# A nanobody against a helical face of GrdX

A helix that displays aromatic and aliphatic side chains beside acidic ones poses a chemical problem: a binder has to cover the nonpolar surface without leaving carboxylates stripped of water and unpartnered. The target here, the GrdX protein of Proteiniborus sp. DW1, offers such a face, bordered by loops. All structures and outcomes below are computed, so any effect on binding is a prediction and not an experimental finding.

Target sequence: MEKVIITNNPLIKEKFASTYEVELYHKDYLGVLETVRDKIHLGHELLSHPLAGSIKPNETPYRTILISKNKKQLDMKSLTIIESAIETTKKFIANRPTPDWKDIALFDFQTVDLSLIENVLSNLI

Starting nanobody (VHH): EVQLVESGGGVVQPGGSLRLSCVASRIRVEYAIMAWYRQTPGNQRDWLATILRIGMKLYADSVKGRFTVSRDNAKNTVYLQMNSLRPEDTALYYCRDLYGSYWGQGTLVTVSS

A model of the two together, with the target as the first chain:
Amino acid sequence: MEKVIITNNPLIKEKFASTYEVELYHKDYLGVLETVRDKIHLGHELLSHPLAGSIKPNETPYRTILISKNKKQLDMKSLTIIESAIETTKKFIANRPTPDWKDIALFDFQTVDLSLIENVLSNLI
Amino acid sequence: EVQLVESGGGVVQPGGSLRLSCVASRIRVEYAIMAWYRQTPGNQRDWLATILRIGMKLYADSVKGRFTVSRDNAKNTVYLQMNSLRPEDTALYYCRDLYGSYWGQGTLVTVSS
């Protein structure tokens, strides 16, 4: 299945742009989720979960999500998942805004995001 | 060349505990992003836990509350404390330097009655 990587993490573009189609957006975590929701309404399917269970969506500023390149009819499973993820993210941000992290932490979060998506990509071969 | 050496694996009964160690050389664990993975035959390596340079600890849902990652900077060692072990925790366990993308050789954990 052909894949598109939707991300706000510049390390993802650096690592994967030669191998995969990567769309890098200058948006926050919630903005990445909303971009993926728009793609789902256009007929793309989720190929990875929009939330990492290990990192709260208000802690890290970075998120990387896989979607199908091919468009089909609206996938209701993908839509349900992304809407739930958006709602969860809004609740976490409203409860505690993302910290104003210094550069060392920002790079750590970028590196973690890269490591998580590497694992997902290896599993889809 | 960076080297990571895991140890502490073994055979343990369900409900038991083990502590894995990862001794690093030619990097300092306090300035590295260190992670633990595990692998069963025929499957990809599954991420388990990460300790960030700032000390924040992250866990996969499957091990949250049972496993604890920590480090001892004086011994240049990262640990994985594994409690309430289950048969499905049987795997080869690896530590990894995420920043430099270096892996250890693995240490085998077998959970069986």

Numbering runs sequentially along each chain, without an antibody scheme. Each variant is made from, and compared with, the best design so far, called the reference. Mutations are always in the nanobody.

## CDR2 and the helix face

The first variant changes isoleucine 54 to asparagine and leucine 58 to lysine. Ile54 lies against the target's Trp101 and Ala105, and Leu58 against its Ile55 and Val112. The modelled interface deteriorates sharply, and no reliable binding geometry emerges. Putting polar groups on two nonpolar patches probably costs too much, though either mutation could be responsible.

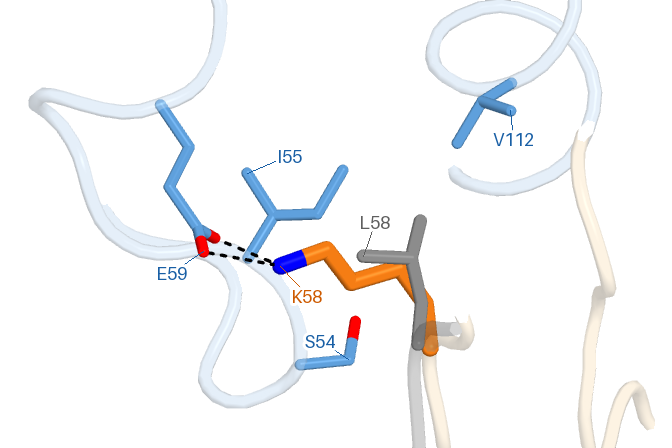
Leucine 58 to lysine near target Ser54, Ile55, Glu59 and Val112, with the old side chain in gray, the new one in orange and target residues in blue. Each close-up shows one of several predicted models, with close polar atoms joined by dashes; only those that persist from model to model count as bonds in the text.

Threonine 50 to serine trims a residue that only grazes the target's Val112. The modelled interface is essentially unchanged, so Thr50 stays. Serine makes no persistent contact, suggesting that the missing methyl group contributed little.

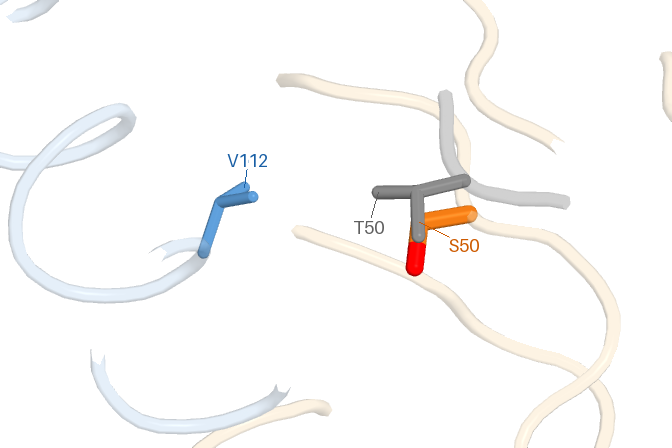
Threonine 50 to serine, with target Val112.

Next come leucine 52 to tryptophan and arginine 53 to proline. Leu52 sits on the target's Asp108, Phe109 and Val112. Arg53 rests against target Ile104 and Asp108, holding the latter by both a salt bridge and a backbone hydrogen bond. A large deterioration follows, with no dependable model of the complex. Proline has neither a charge nor a backbone NH to offer, and tryptophan may simply not fit.

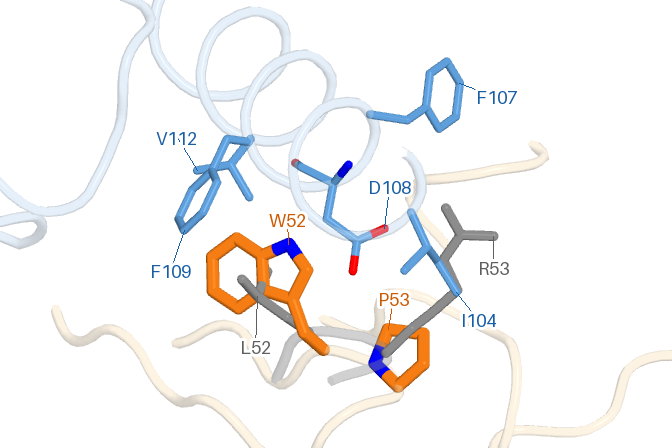
Leucine 52 to tryptophan and arginine 53 to proline, overlaid on the reference pose beside target Ile104, Phe107, Asp108, Phe109 and Val112.

Leucine 52 to arginine alters that same helix contact, together with methionine 56 to leucine, where Met56 covers the target's Trp101 and Phe109. Again the modelled interface deteriorates severely, and the nanobody cannot be placed with confidence. Despite the nearby Asp108, arginine would bring charge onto largely nonpolar surface, while leucine has less reach than methionine.

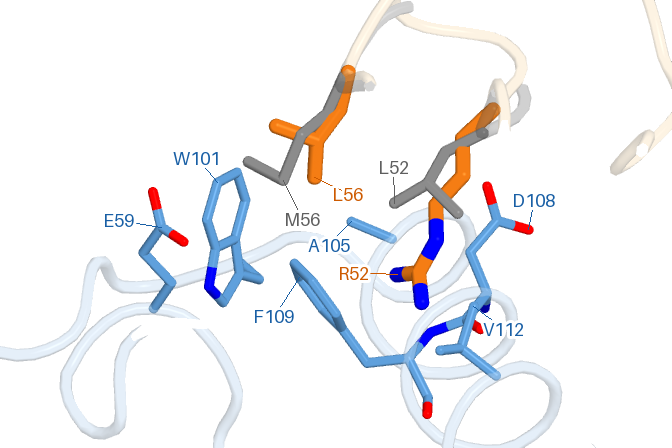
Leucine 52 to arginine and methionine 56 to leucine, overlaid on the reference pose beside target Glu59, Trp101, Ala105, Asp108, Phe109 and Val112.

## CDR1, CDR3 and the flanks of CDR2

Leucine 58 to isoleucine, over target Ile55 and Val112, is paired with leucine 98 to phenylalanine, a CDR3 position against target Thr111 and Ser115. The modelled interface deteriorates greatly, leaving the docking uncertain. Both positions remain hydrophobic, so the likely difficulty is shape, from either the shifted branch or the added ring.

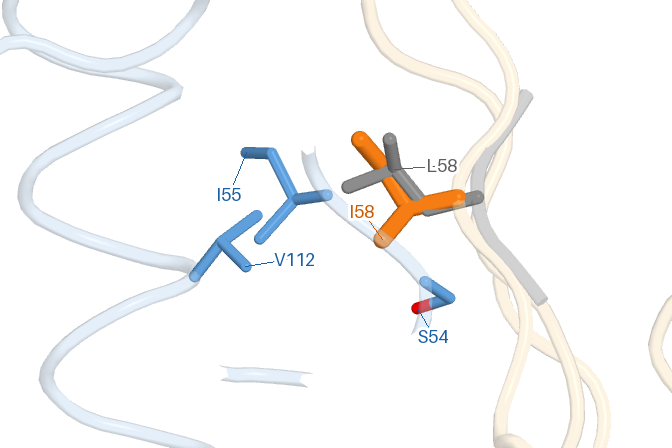
Leucine 58 to isoleucine, with target Ser54, Ile55 and Val112.

Another variant combines isoleucine 33 to tyrosine with tyrosine 99 to isoleucine. Ile33, in CDR1, touches the target's Asp108 and Thr111, and Tyr99 leans on its Phe107. Here the deterioration is large, and no trustworthy arrangement appears. Crowding at 33 and loss of the aromatic contact at 99 are both candidates.

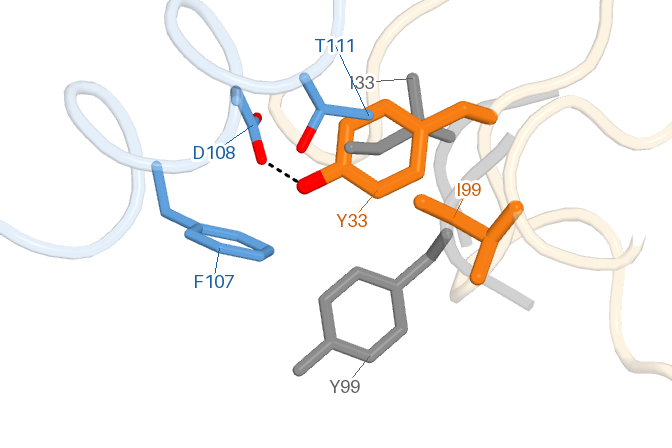
Isoleucine 33 to tyrosine and tyrosine 99 to isoleucine, with target Phe107, Asp108 and Thr111.

Isoleucine 54 to valine shortens the side chain lying on target Trp101 and Ala105. The modelled interface deteriorates. Valine keeps Ala105 but no longer reaches Trp101, which plausibly explains the cost. Elsewhere, the nanobody's Tyr99 picks up target Thr111, while its Trp47 loses target Leu116.

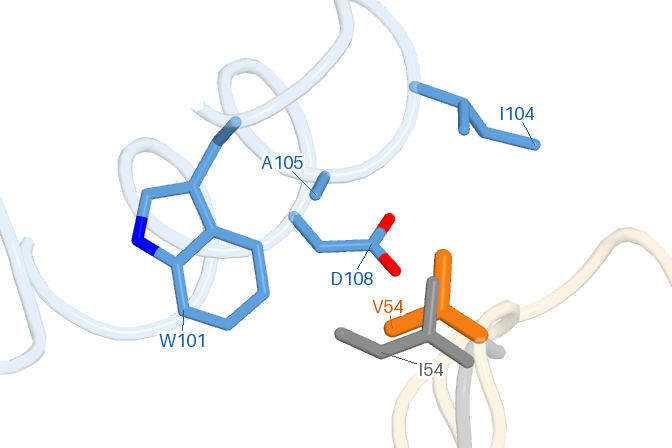
Isoleucine 54 to valine, with target Trp101, Ile104, Ala105 and Asp108.

Isoleucine 33 to valine, beside target Asp108 and Thr111, arrives with tyrosine 59 to phenylalanine, which affects a glancing contact with target Ser54. The modelled interface improves, and both mutations enter the reference. Val33 touches only Asp108, Phe59 still just brushes Ser54, and the nanobody's Tyr99 gains a hydrogen bond to Asp108. A smaller residue at 33 may let the loops settle closer, although this pair alone cannot assign the credit.

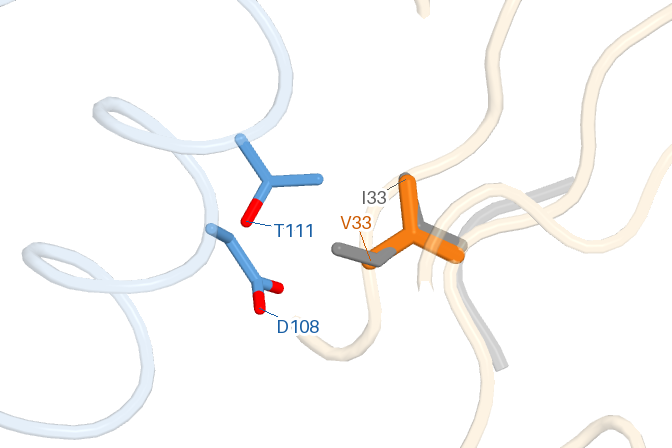
Isoleucine 33 to valine, with target Asp108 and Thr111.

Leucine 52 to tyrosine is then combined with arginine 96 to leucine. Leu52 now rests on target Asp108 and Phe109, and Arg96 forms a salt bridge with target Glu118. The modelled interface deteriorates heavily, with no settled orientation. Leucine cannot replace the ion pair, and a ring at 52 may obstruct the helix.

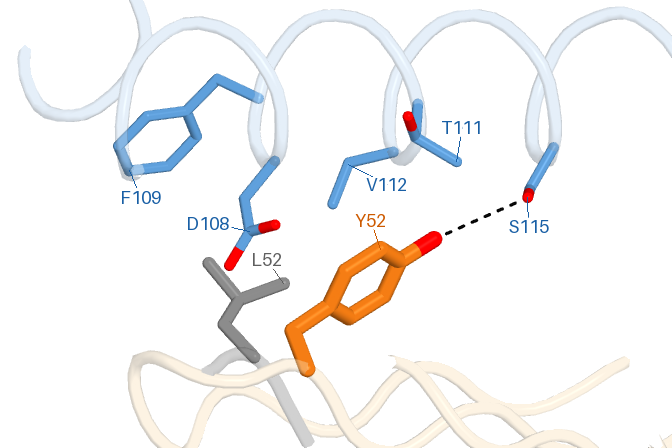
Leucine 52 to tyrosine, with target Asp108, Phe109, Thr111, Val112 and Ser115.

## Around the target's Trp101 and Asp108

Isoleucine 54 to methionine places a longer, more flexible chain at the contact with target Trp101 and Ala105. The result is a deterioration of the modelled interface. Methionine keeps both partners and adds target Phe109, so the contacts do not explain it. Perhaps isoleucine's compact, branched shape matters as well as its reach.

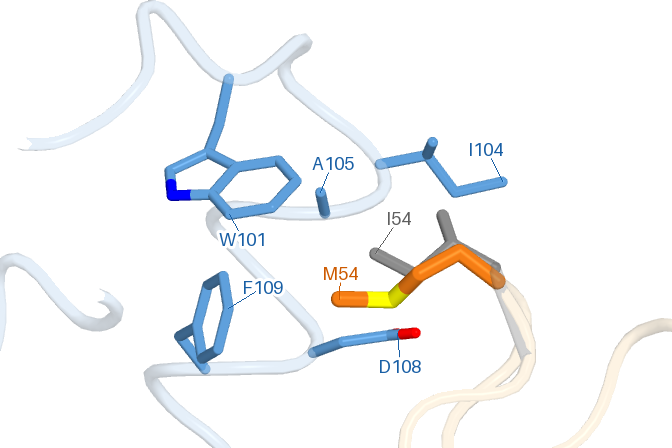
Isoleucine 54 to methionine, with target Trp101, Ile104, Ala105, Asp108 and Phe109.

Valine 33 to asparagine and arginine 53 to asparagine change two neighbours of target Asp108. Val33 touches it, while Arg53 supplies the salt bridge and also hydrogen-bonds to the backbone of target Ile104. The modelled interface deteriorates markedly. Asn33 hydrogen-bonds to Asp108 and touches Thr111, and the nanobody backbone binds Asp108 at both 53 and 54. However, the salt bridge, the Ile104 hydrogen bond and Tyr99's bond to Asp108 disappear, and Leu52 and Ile54 lose target Phe109 and Trp101, respectively. Neutral hydrogen bonds apparently cannot repay the lost charge pairing and packing.

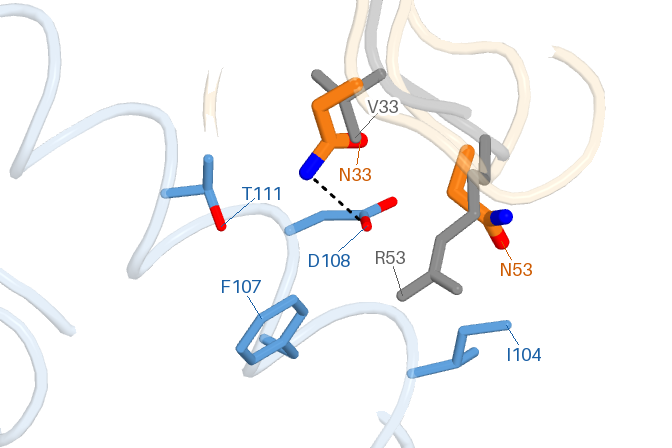
Arginine 53 to asparagine and valine 33 to asparagine, with target Ile104, Phe107, Asp108 and Thr111.

With isoleucine 54 to phenylalanine and leucine 58 to phenylalanine, rings replace the side chains on target Trp101 and Ala105 and on target Ile55 and Val112. This variant's modelled interface deteriorates. Phe54 keeps its partners, while Phe58 trades Val112 for Phe109. The nanobody's Trp47 leaves target Ser54, and backbone hydrogen bonds link Trp47 to target Asn119 and Phe59 to target Ser54. The added bulk seems to shift the nanobody into a poorer fit.

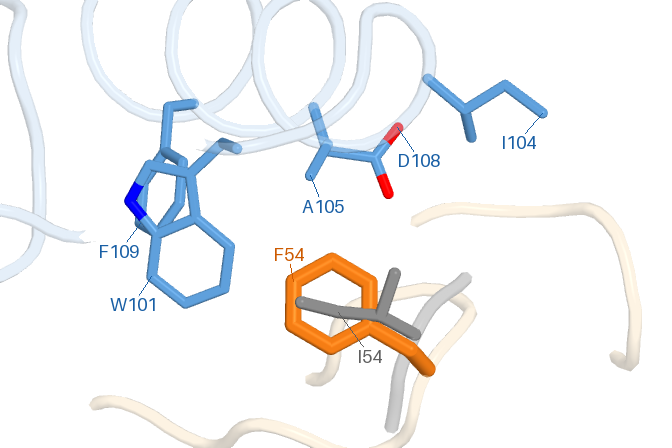
Isoleucine 54 to phenylalanine, with target Trp101, Ile104, Ala105, Asp108 and Phe109.

Valine 33 to tyrosine, against target Asp108, accompanies leucine 98 to serine, against target Thr111 and Ser115. The modelled interface deteriorates drastically, and no convincing complex forms. Both variants carrying Tyr33 behave this way, which suggests crowding, but serine also gives up nonpolar cover at 98.

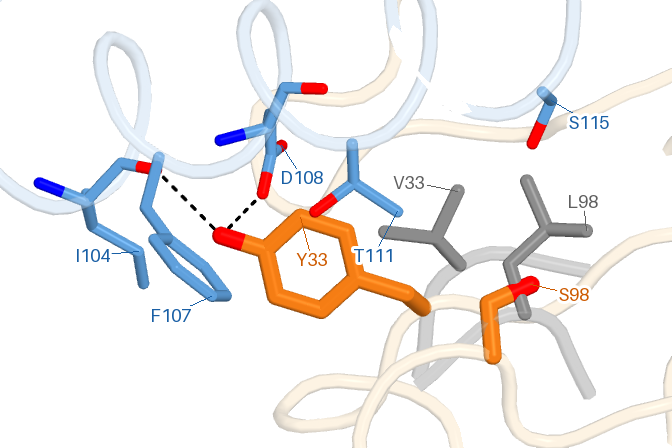
Valine 33 to tyrosine and leucine 98 to serine, with target Ile104, Phe107, Asp108, Thr111 and Ser115.

Alanine 32 to threonine is tested with tyrosine 99 to isoleucine. Ala32 has no lasting target contact, whereas Tyr99 lies on target Phe107 and Thr111 and hydrogen-bonds to Asp108. The modelled interface improves, making this the new reference. Thr32 remains out of contact, Ile99 only skims Asp108 and Thr111, and Arg53 loses its hydrogen bond to target Ile104. These contacts do not account for the gain. Still, Ile99 is tolerated here, which casts more suspicion on Tyr33 in their earlier pairing.

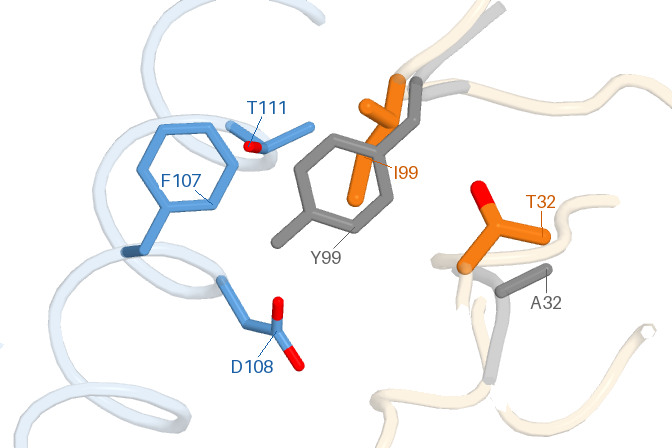
Tyrosine 99 to isoleucine and alanine 32 to threonine, with target Phe107, Asp108 and Thr111.

## The CDR2 strand and neighbouring loops

Phenylalanine 59 to tyrosine restores the hydroxyl at a position that brushes target Ser54. The modelled interface holds steady, and Phe59 is retained. Tyrosine makes the same marginal contact, suggesting that Val33 was the useful half of the earlier pair.

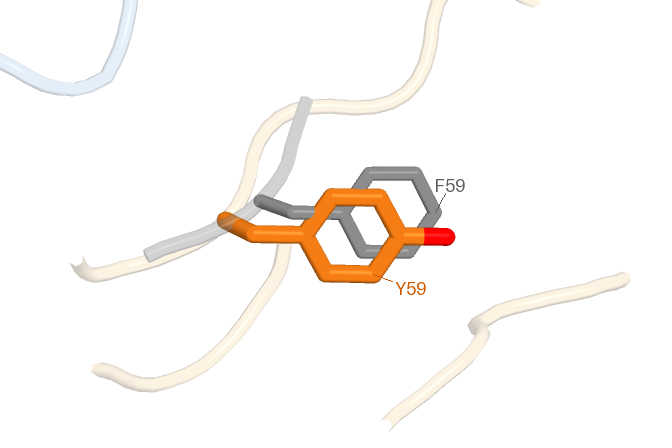
Phenylalanine 59 to tyrosine, with no target residue close enough to be drawn.

Methionine 56 to tyrosine changes the residue covering target Trp101 and Phe109. The modelled interface improves, and Tyr56 is carried forward. It keeps both aromatic partners and adds a hydrogen bond to target Glu59. The nanobody's Leu58 also gains Phe109, and its Asp61 meets target Ser54 through packing and a backbone hydrogen bond. Tyrosine probably suits this spot because it offers a ring to the aromatic patch and a donor to the adjoining acid.

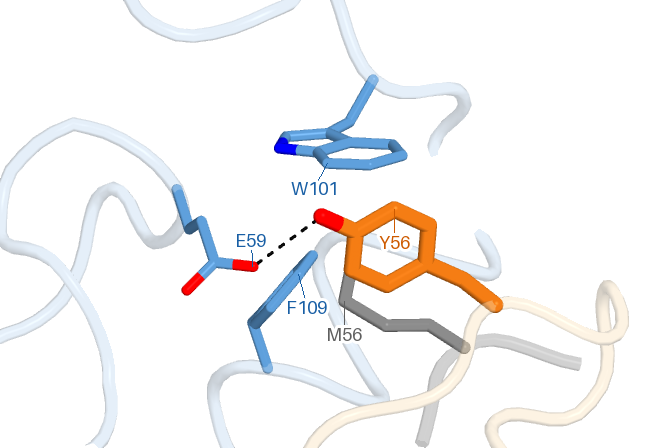
Methionine 56 to tyrosine, with target Glu59, Trp101 and Phe109.

Glutamate 30 to arginine reverses a CDR1 charge that has no regular target partner. No appreciable change appears in the modelled interface, and Glu30 remains. Arginine finds no partner either, so it is presumably too remote to benefit from the target's acids.

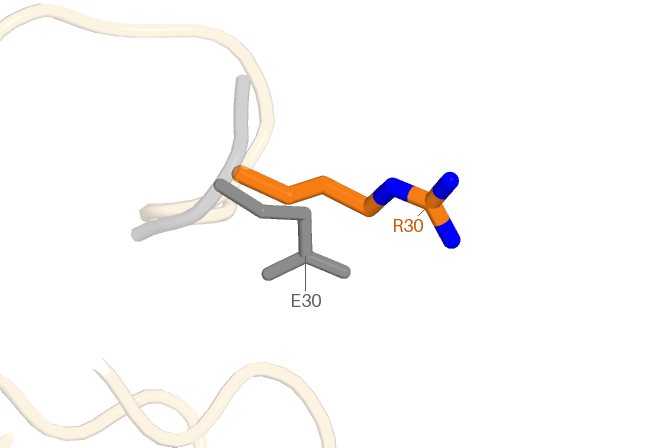
Glutamate 30 to arginine, with no target residue close enough to be drawn.

Leucine 52 to asparagine, made alone, puts an amide of similar size against target Asp108 and Phe109. The modelled interface deteriorates profoundly, and the nanobody has no reliable placement. Position 52 therefore matters in its own right, probably as nonpolar packing. Taken with the tryptophan, arginine and tyrosine variants, this suggests a need for both hydrophobicity and moderate size.

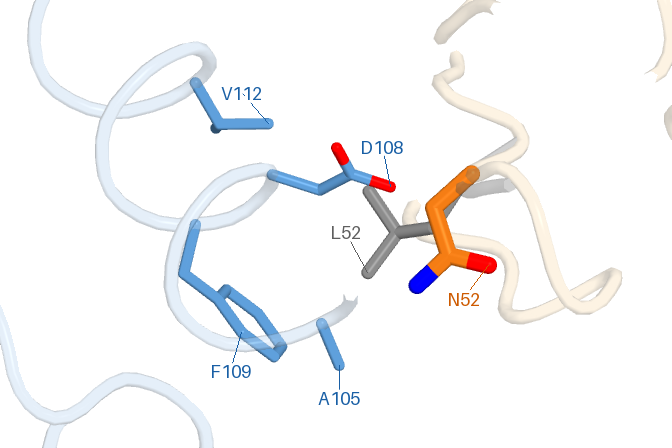
Leucine 52 to asparagine, overlaid on the reference pose beside target Ala105, Asp108, Phe109 and Val112.

Tyrosine 56 to phenylalanine removes the hydroxyl that bonds to target Glu59, leaving the ring that covers Trp101 and Phe109. The modelled interface deteriorates. Phe56 touches all three residues but cannot make the hydrogen bond. The nanobody's Leu58 loses Phe109, and its Asp61 slips from target Ser54 to Gly53. The hydroxyl thus appears to help position this whole edge.

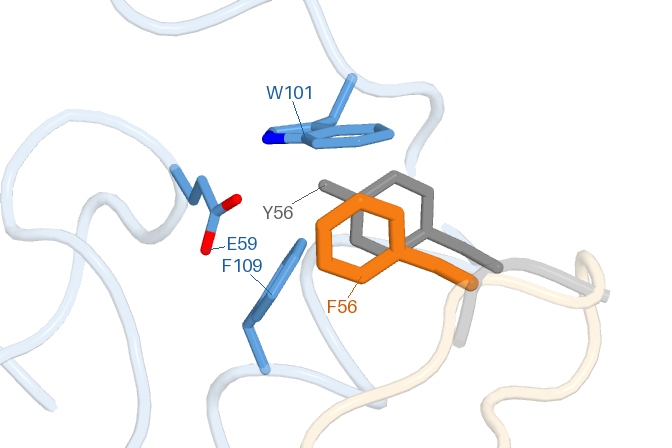
Tyrosine 56 to phenylalanine, with target Glu59, Trp101 and Phe109.

## The complex as a whole

The best design is the reference that acquired Tyr56, and it also carries Thr32, Val33, Phe59 and Ile99. Its modelled interface is confidently predicted and greatly improved over the start.

Final nanobody: EVQLVESGGGVVQPGGSLRLSCVASRIRVEYTVMAWYRQTPGNQRDWLATILRIGYKLFADSVKGRFTVSRDNAKNTVYLQMNSLRPEDTALYYCRDLIGSYWGQGTLVTVSS

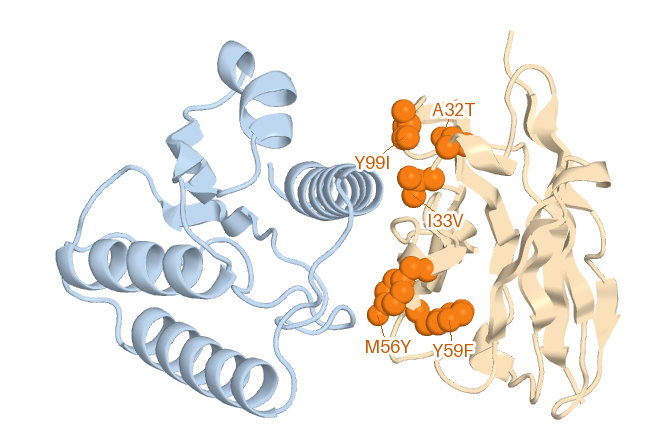
The final complex, with the target in pale blue, the nanobody in pale orange and the side chains that differ from the start as orange spheres.

## What this target wants

The predictions favor an interface carried by CDR2. They call for leucine at 52 on the target's Asp108 and Phe109, isoleucine at 54 on its Trp101 and Ala105, and tyrosine at 56, covering the aromatic patch while donating a hydrogen bond to its Glu59.

The favored design also pairs Arg53 with target Asp108 and Arg96 with target Glu118, and sets Leu58 and Leu98 against the helix, although these positions were only mutated in pairs. Position 33 seems to prefer a small aliphatic residue. At the periphery, the nanobody's Gln44 and Asp61 hydrogen-bond to target Asn123 and Ser54, while positions 30, 50 and 59 tolerate the substitutions tried.

The predictions argue against polar residues on the nonpolar patches, bulky rings at 33 or 52, and giving up either salt bridge. Added contacts are no guarantee of improvement: the modelled interface does best when each side chain matches the shape and polarity of the surface beneath it.